# Designing a nanobody against a DNA breaking-rejoining protein

Target, a DNA breaking-rejoining protein (possibly one domain of it): MRKITKTLLLSTLISATSFTIYAKNTEQKVNFLQSSPHTTLTGKFQGYDDVRYRVYAKKGQILKFDINSLGNLAYINIFAPGKKPGKDNALLIGSTIGFKGELTLPVDGDYIIQVYQMRNSARKNKTVKYTLDLELLSKVKQ

Starting nanobody, numbered sequentially along the chain: DVQLVESGGGLVQPGGSLRLSCAASESIPSNRAMAWYRQGPGEQRELVAVILNEYVKKYADSVKGRFTISRDNAKNMVYLLMSNLRPEDTAVYYCNRYRGGPWGQGTQVTVSS

Predicted starting complex, target first:
Amino acid sequence: MRKITKTLLLSTLISATSFTIYAKNTEQKVNFLQSSPHTTLTGKFQGYDDVRYRVYAKKGQILKFDINSLGNLAYINIFAPGKKPGKDNALLIGSTIGFKGELTLPVDGDYIIQVYQMRNSARKNKTVKYTLDLELLSKVKQ
Amino acid sequence: DVQLVESGGGLVQPGGSLRLSCAASESIPSNRAMAWYRQGPGEQRELVAVILNEYVKKYADSVKGRFTISRDNAKNMVYLLMSNLRPEDTAVYYCNRYRGGPWGQGTQVTVSS
């Protein structure tokens, strides 16, 4: 049984410490200020859980990322609008590209950035704390 | 293992252009990142460009804006279009899987007046 509500948790109420059998994921919208193309996101997750960020962007913009975590356990995948982790192939595969990189965005819409750990560390139920730096840049001629 | 054969090198004047080709002996998985490297006289081999797909590419700072990596999975090909070539681009160029090996013979690019 899982509830996704304001986590404000009253420590006493939460005895939920014993409850979860399935991986959970959370999703947050990322906003870039018009004058600031950069944002830093921090978070944590455990085991097979993942954290998802939704980023609206336009075709031709460049999204740069740099993810850091102790032991290099955190990776990202990026999914095109309308595609979802666990159902669809990622547009950018962090385990292949590495912890920093960029992509040219193919279409307008909401992209999903999934932060996760590889199966080897996930099955050991490792807790991962990470910092994810994102930049969303206007089209630039190359 | 997939064999990779580089071609398209040659002698070119500064400011000129060349297109390098990398032919794979069999299909390259669409989720496998491919790369071009180069090794200049007396230098260590360095990464030039990486491609996962047409939207996900990386370039060394020294070539950004001048070189373009591309791939054609239907033809088992990886390309490097080099424009505005400079004498310091003179090197043997190698194609490989990103962070992979072993290395082929490469193709020589010489930029000289």
């Amino acid at each position: 049984m899982r509830k996704i509500t304001k986590t404000l948790l009253l420590s006493t109420l939460i005895s939920a410490t014993s409850f979860t059998i399935y991986a959970k994921n959370t999703e947050q919208k990322v906003n870039f200020l018009q004058s600031s193309p950069h944002t830093t996101l921090t978070g944590k997750f455990q085991g097979y859980d993942d954290v998802r960020y939704r980023v609206y962007a336009k075709k031709g913009q460049i999204l740069k990322f740099d993810i850091n975590s102790l032991g290099n356990l955190a990776y990202i995948n990026i999914f095109a609008p309308g595609k979802k982790p666990g159902k669809d192939n990622a547009l950018l595969i962090g385990s292949t590209i590495g912890f920093k990189g960029e992509l040219t965005l193919p279409v307008d819409g909401d992209y999903i950035i999934q932060v996760y750990q590889m199966r080897n560390s996930a099955r050991k139920n490792k807790t991962v704390k990470y910092t994810l730096d994102l930049e969303l840049l206007s089209k630039v001629k190359q | 293992d997939v064999q990779l054969v580089e071609s398209g090198g040659g002698l070119v004047q500064p400011g000129g252009s060349l297109r390098l080709s990398c032919a794979a002996s069999e299909s390259i998985p669409s989720n496998r990142a491919m790369a071009w490297y180069r090794q200049g006289p007396g230098e260590q081999r360095e990464l030039v460009a990486v491609i996962l797909n047409e939207y996900v590419k990386k370039y060394a700072d020294s070539v950004k804006g001048r070189f373009t990596i591309s791939r054609d999975n239907a033809k088992n090909m990886v390309y490097l279009l080099m424009s505005n070539l400079r004498p310091e681009d003179t090197a043997v160029y190698y194609c490989n899987r990103y962070r992979g090996g072993p290395w082929g013979q490469g193709t020589q690019v010489t930029v000289s007046s």

All structures and changes in binding described here are computed predictions, not measurements.

## Design 1: L52Q

With L52Q in CDR2, the nanobody is expected to be a stronger binder than the starting sequence. The binder's Leu52 packs against target Ile93 and Ile97. Gln52 keeps that packing and adds a hydrogen bond to the backbone of Ile93. Glutamine probably suits the site because its methylenes can lie against hydrophobic side chains while its amide reaches the main chain. This design becomes the template.

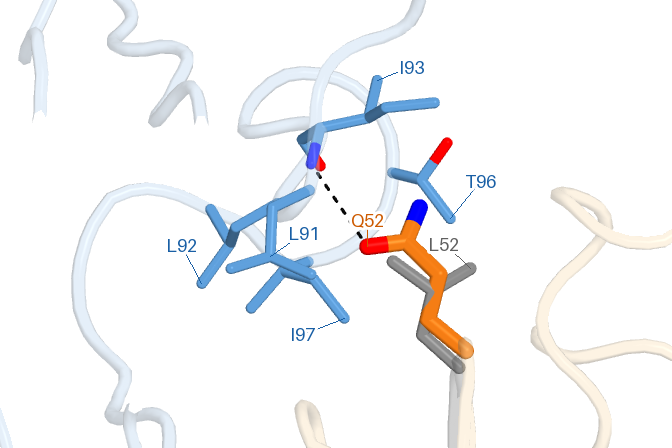
L52Q beside target Leu91, Leu92, Ile93, Thr96 and Ile97, with the old side chain in gray, the new one in orange and the target's residues in blue. Each close-up shows one of several predicted models, with close polar atoms joined by dashes; the text follows the consensus of the predictions, so the two can differ.

## Design 2: Q52I

Q52I at the same position underperforms badly in silico. The binder's Gln52 provides packing and a hydrogen bond to the target, whereas the isoleucine variant cannot be placed reliably at all. Losing the amide is unlikely to be the whole story, since leucine also lacks one and still docks. Isoleucine branches at the beta carbon, and bulk so near the backbone may fit poorly. Gln52 stays.

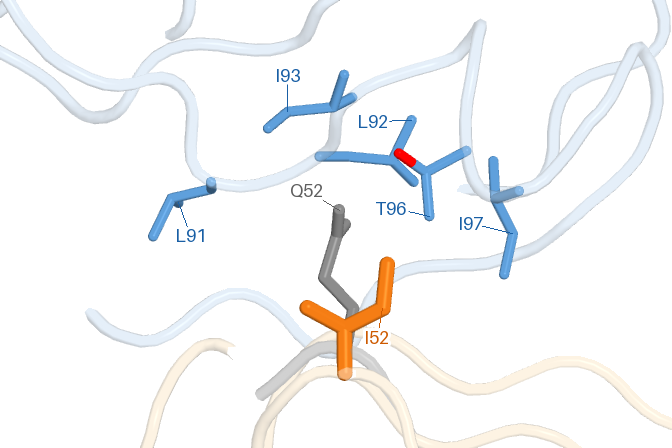
Q52I with target Leu91, Leu92, Ile93, Thr96 and Ile97.

## Design 3: Y98R

The modelled interface improves with Y98R in CDR3. The binder's Tyr98 only grazes Thr96, in a helical stretch of the target, while Arg98 packs against it and hydrogen bonds to its backbone. A long, flexible donor plausibly reaches a carbonyl that a rigid ring cannot.

CDR2 adjusts too. The binder's Gln52 and Lys58 gain hydrogen bonds to the backbones of target Leu91 and Lys100, respectively, and Gln52 stops packing on target Ile97. Some of the benefit may therefore be indirect. Arg98 joins the template.

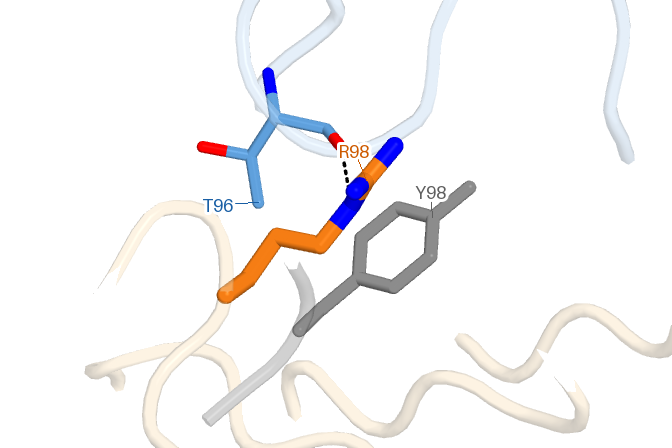
Y98R next to target Thr96.

## Design 4: M34L

M34L in CDR1 is predicted to be neutral. Neither methionine nor leucine makes a lasting contact with the target here. This position usually points into a nanobody's core, where exchanging similar hydrophobic residues can have little effect on the binding surface. The template keeps Met34.

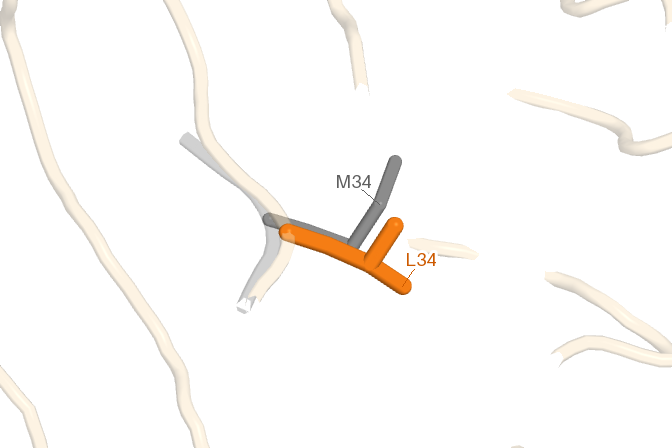
M34L, with no target residue near enough to be drawn.

## Design 5: V50D, K58L and R98G

Together, V50D and K58L in CDR2 and R98G in CDR3 are predicted to be strongly deleterious. In the template, the binder's Val50 sits at the edge of target Ile97, Lys58 hydrogen bonds to the backbones of target Ile97 and Lys100, and Arg98 engages target Thr96.

The variant has no dependable binding mode. Leucine and glycine have no side-chain donors, and aspartate would bring a charge close to a hydrophobic residue. Any of these could hurt, but their effects cannot be separated. None is kept.

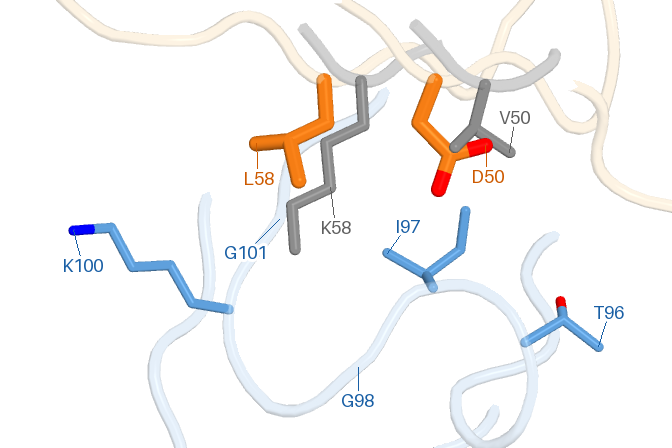
K58L and V50D with target Thr96, Ile97, Gly98, Lys100 and Gly101.

## Design 6: R99K

Making R99K in CDR3 leaves predicted binding essentially unchanged. The binder's Arg99 hydrogen bonds to the backbone of target Ser95, and Lys99 does the same. Either long, positively charged donor appears adequate, so the guanidinium group seems to offer nothing special here. The template retains Arg99.

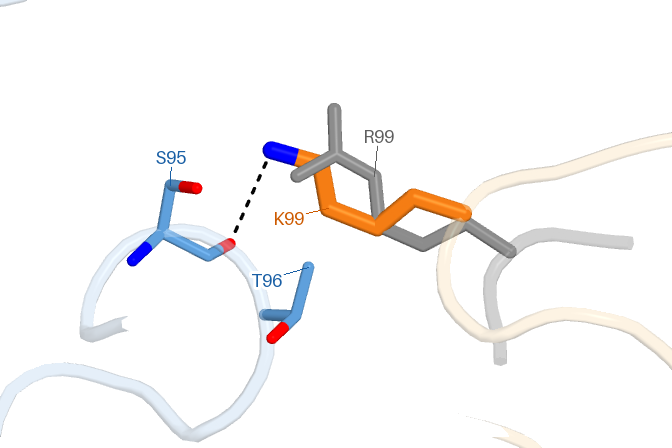
R99K beside target Ser95 and Thr96.

## Design 7: A33V

The A33V variant, altered in CDR1, is predicted to bind more weakly. The binder's Ala33 packs against target Thr96, and so does Val33, so the contacts alone do not explain the loss. One possibility is that alanine already fills the available space and valine's extra methyl groups crowd it. Ala33 stays.

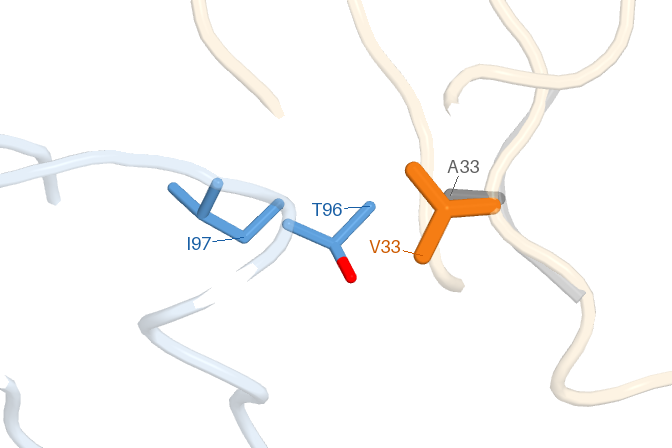
A33V with target Thr96 and Ile97.

## Design 8: S30D, K57R and K58R

Combining S30D in CDR1 with K57R and K58R in CDR2 gives a design that outperforms the template in silico. Binder position 30 has no persistent target contact as either serine or aspartate. The binder's Lys57 only brushes target Glu102, whereas Arg57 forms a backbone-to-backbone hydrogen bond with it. The binder's Arg58 keeps the lysine's hydrogen bond to the backbone of target Ile97 and loses the one to target Lys100, but now packs against both residues.

Nearby, the binder's Val50 packs on target Ile97, Tyr59 packs on target Glu102, and framework Asp61 forms a salt bridge with target Lys100. Packing is lost between binder Val56 and target Leu103, and between binder Arg98 and target Thr96.

CDR2 seems to settle more fully along the target's strand, although no single substitution can take the credit. All three enter the template.

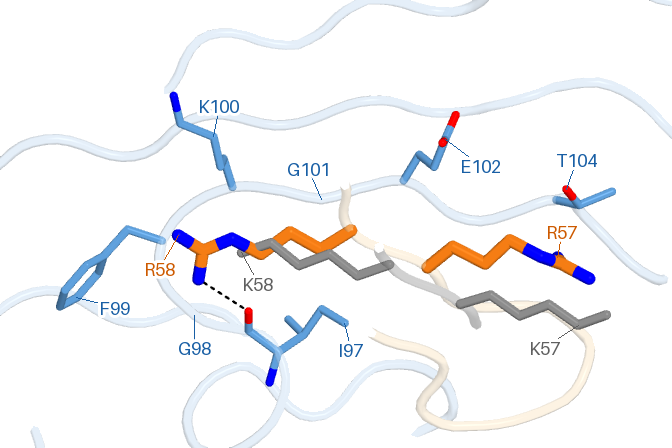
K58R and K57R along target Ile97, Gly98, Phe99, Lys100, Gly101, Glu102 and Thr104.

## Design 9: Y55W, R57F and R98L

With Y55W and R57F in CDR2 and R98L in CDR3, the modelled interface deteriorates sharply. Like the tyrosine, the binder's Trp55 pairs with the backbone of target Thr104 and packs on Pro106, and it adds packing on target Leu91 and Thr104. The binder's Leu98 packs on target Thr96, which Arg98 only skims in this template.

At binder position 57, however, phenylalanine loses the backbone hydrogen bond to target Glu102 and makes only glancing contacts. Disturbed strand pairing may outweigh the added packing, as may the removal of two positive charges, but the cause is not isolated. The template is unchanged.

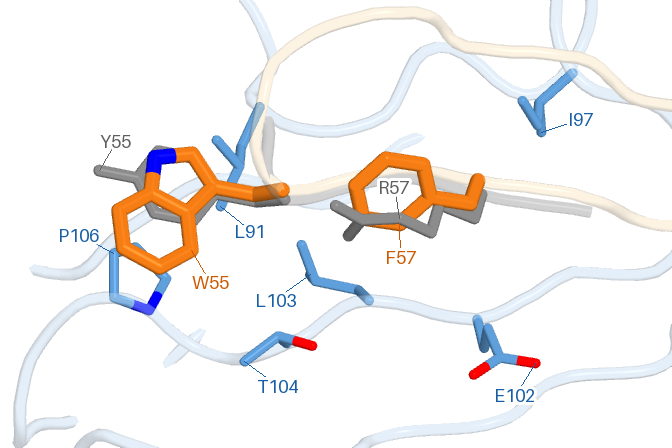
Y55W and R57F with target Leu91, Ile97, Glu102, Leu103, Thr104 and Pro106.

## Design 10: R58L

R58L alone is expected to give a much weaker binder. The binder's Arg58 hydrogen bonds to the backbone of target Ile97 and packs on Ile97 and Lys100. Leu58 packs on target Ile97 and Gly101, with no hydrogen bond.

The binder's Tyr59 also loses its packing on target Glu102, while Tyr55 and Val56 gain packing on target Leu91 and Leu103, respectively. Hydrophobic contact apparently cannot replace a long, charged side chain beside this target loop. Arg58 is retained.

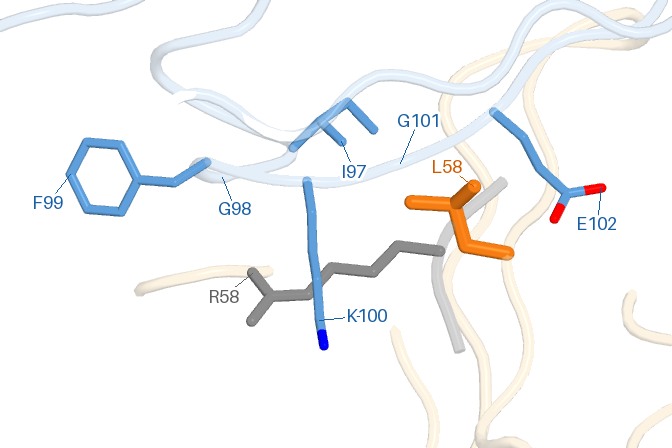
R58L beside target Ile97, Gly98, Phe99, Lys100, Gly101 and Glu102.

## Design 11: V56H

V56H in CDR2 is predicted to be highly deleterious. The binder's Val56 rests against target Leu92 and Ile97, and with histidine there the model finds no convincing arrangement of the complex. A larger, polar ring is probably a poor match for an aliphatic patch that accommodates a compact valine. The template keeps Val56.

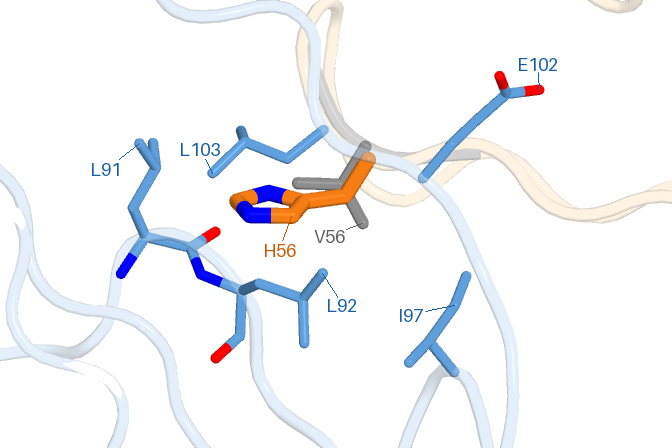
V56H, laid onto the template's pose, with target Leu91, Leu92, Ile97, Glu102 and Leu103.

## Design 12: R58Q

The nanobody carrying R58Q is predicted to bind far more weakly. Like the arginine, the binder's Gln58 hydrogen bonds to the backbone of target Ile97 and packs against that residue. It also bonds to the backbone of target Lys100, while its other packing moves from Lys100 to Gly101.

These contacts look reasonable and do not account for so large a drop. Since leucine and glutamine both fare poorly, whereas lysine and arginine each serve in a template, positive charge or reach probably matters more than hydrogen bonding alone. Arg58 stays.

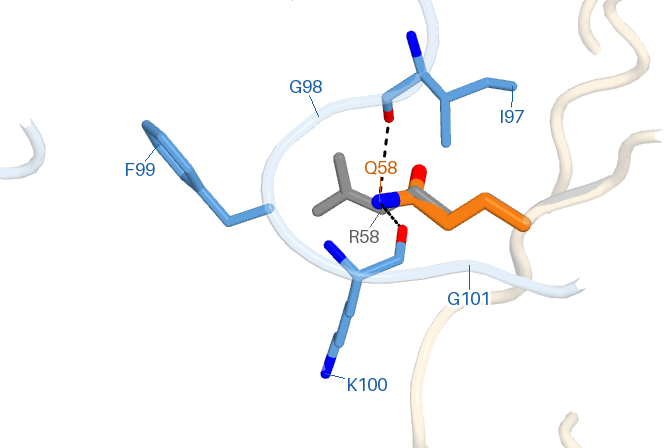
R58Q with target Ile97, Gly98, Phe99, Lys100 and Gly101.

## Design 13: V50M, Y55T and R58Y

Introducing V50M, Y55T and R58Y into CDR2 makes the design underperform severely in silico. In the template, the binder's Val50 and Arg58 both contact target Ile97, and Tyr55 lies against target Thr104 and Pro106. The variant yields no trustworthy docked structure.

Losing the charge at binder position 58 fits the earlier results there. Still, the longer methionine or the missing aromatic ring could also contribute. All three substitutions are discarded.

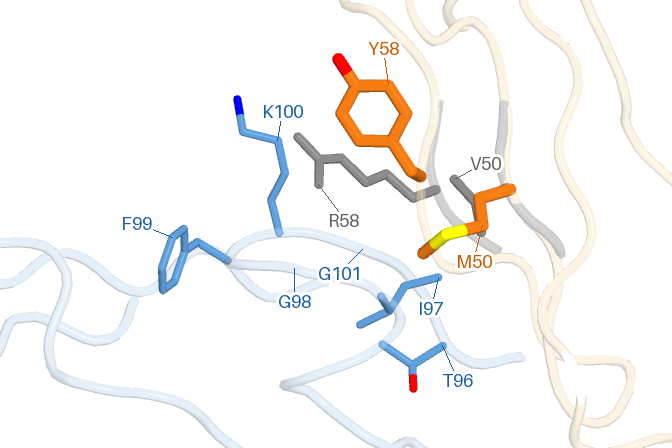
R58Y and V50M, laid onto the template's pose, with target Thr96, Ile97, Gly98, Phe99, Lys100 and Gly101.

## Design 14: N53Y

The modelled interface deteriorates greatly with N53Y in CDR2. The binder's Asn53 hydrogen bonds to the backbone of target Leu91, while Tyr53 hardly reaches that residue. Next door, the binder's Gln52 loses its hydrogen bonds to target Leu91 and Ile93, along with its packing on Ile93. New packing between binder Tyr55 and target Leu103 does not make up for this.

The bulky ring probably displaces a turn that relies on small amide groups meeting the target's main chain. Asn53 remains in the template.

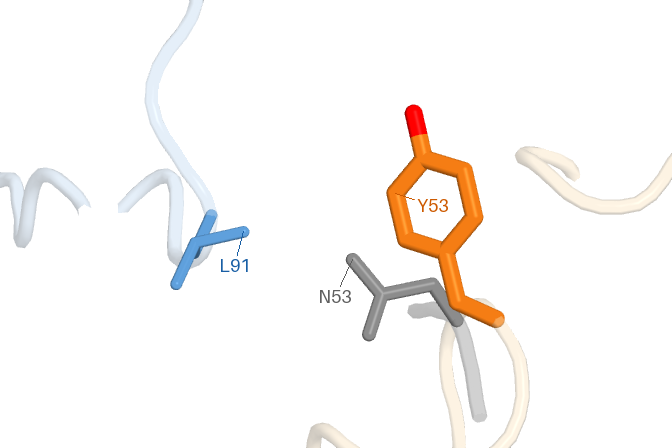
N53Y next to target Leu91.

## Design 15: Y55R

Y55R on its own is expected to make a far weaker binder. The binder's Arg55 keeps the tyrosine's backbone hydrogen bond with target Thr104 and its packing on Pro106, but the nanobody shifts on the target.

The retained contacts do not explain the loss. A flat ring against proline may hold the loop in place better than a flexible, charged chain does. Tryptophan also keeps these contacts, but appears only in a poorly performing combination, so other aromatics remain an open question. Tyr55 is kept.

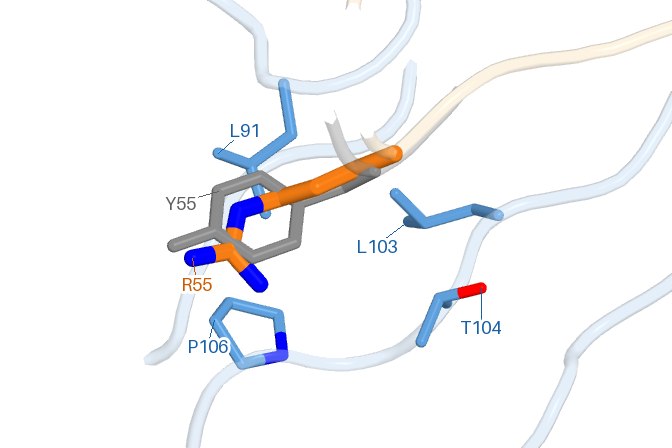
Y55R with target Leu91, Leu103, Thr104 and Pro106.

## Design 16: A33T

A33T in CDR1 is predicted to be deleterious. In this template the binder's Ala33 touches target Thr96 only lightly, whereas Thr33 packs against it and forms a hydrogen bond with it. The binder's Gln52 also gains a hydrogen bond to Thr96, but gives up the one to the backbone of target Leu91.

Threonine and valine are both beta-branched and both fare worse than alanine, which suggests that space is limited regardless of polarity. Extra contacts need not help if they disturb a neighbour. Ala33 stays.

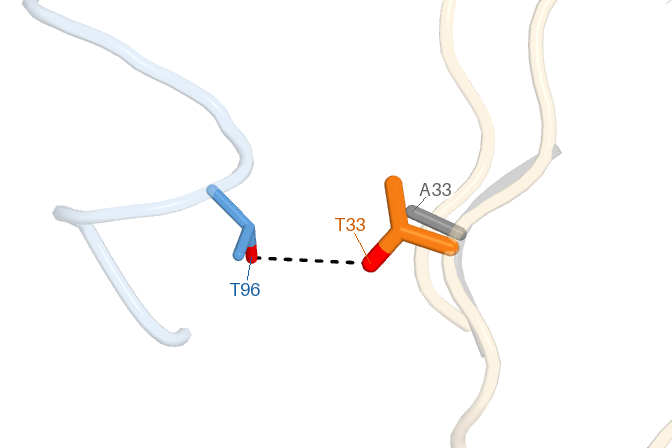
A33T beside target Thr96.

## Design 17: Y59V

With Y59V at the end of CDR2, the design underperforms in silico. The binder's Tyr59 packs against target Glu102, and Val59 has no stable contact with the target. The binder's Arg57 picks up packing on Glu102 and a hydrogen bond to target Thr104, evidently without compensating. Valine is probably too short to cover the glutamate as the ring does. The template keeps Tyr59.

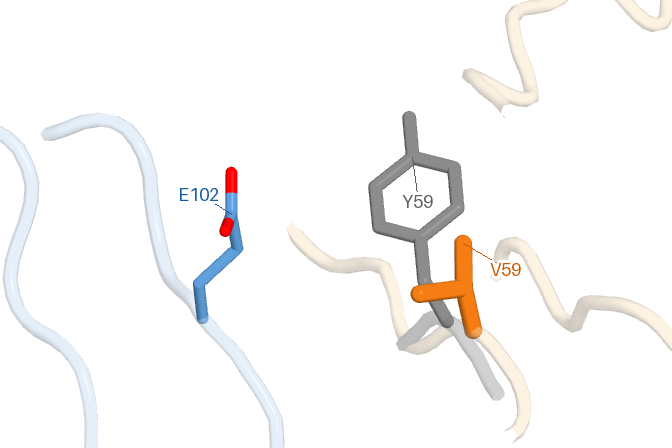
Y59V next to target Glu102.

## The best design and what the target favors

The best design overall is Design 8, which carries S30D, L52Q, K57R, K58R and Y98R. It is predicted to bind much more tightly than the starting nanobody, although confidence in its modelled interface is only moderate.

Final sequence: DVQLVESGGGLVQPGGSLRLSCAASESIPDNRAMAWYRQGPGEQRELVAVIQNEYVRRYADSVKGRFTISRDNAKNMVYLLMSNLRPEDTAVYYCNRRRGGPWGQGTQVTVSS

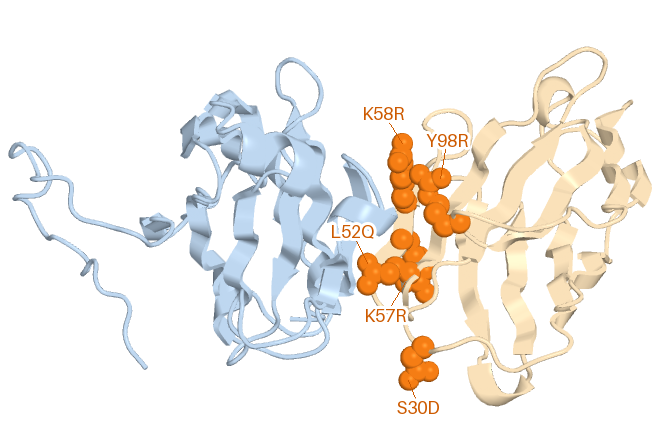
The whole final complex, with the target in pale blue, the binder in pale orange and the side chains that differ from the start as orange spheres.

The predictions favor an interface carried mainly by CDR2, with many of its hydrogen bonds directed at the target's backbone. They favor amides at binder positions 52 and 53, where glutamine and asparagine reach the main chain around target Leu91 and Ile93. Compact valines at binder positions 50 and 56 cover target Ile97, with Val56 also meeting Leu92.

Along the target's strand, the binder's Tyr55 and Arg57 pair with the backbones of Thr104 and Glu102. Tyrosine is the preferred side chain at binder positions 55 and 59, against target Pro106 and Glu102, respectively. Binder position 58 appears to need a long, positively charged residue, and the binder's Asp61 complements target Lys100.

In CDR3, either arginine or lysine at position 99 can bond to the backbone of target Ser95. Arginine is favored over tyrosine at binder position 98, though its contact is marginal in the final model.

On the binder, the predictions argue against beta-branched residues at positions 33 and 52, rings at 53 and 56, arginine at 55, uncharged residues at 58 and a short side chain at 59. Added packing or hydrogen bonding is not enough when it comes at the expense of CDR2's fit against the target's backbone.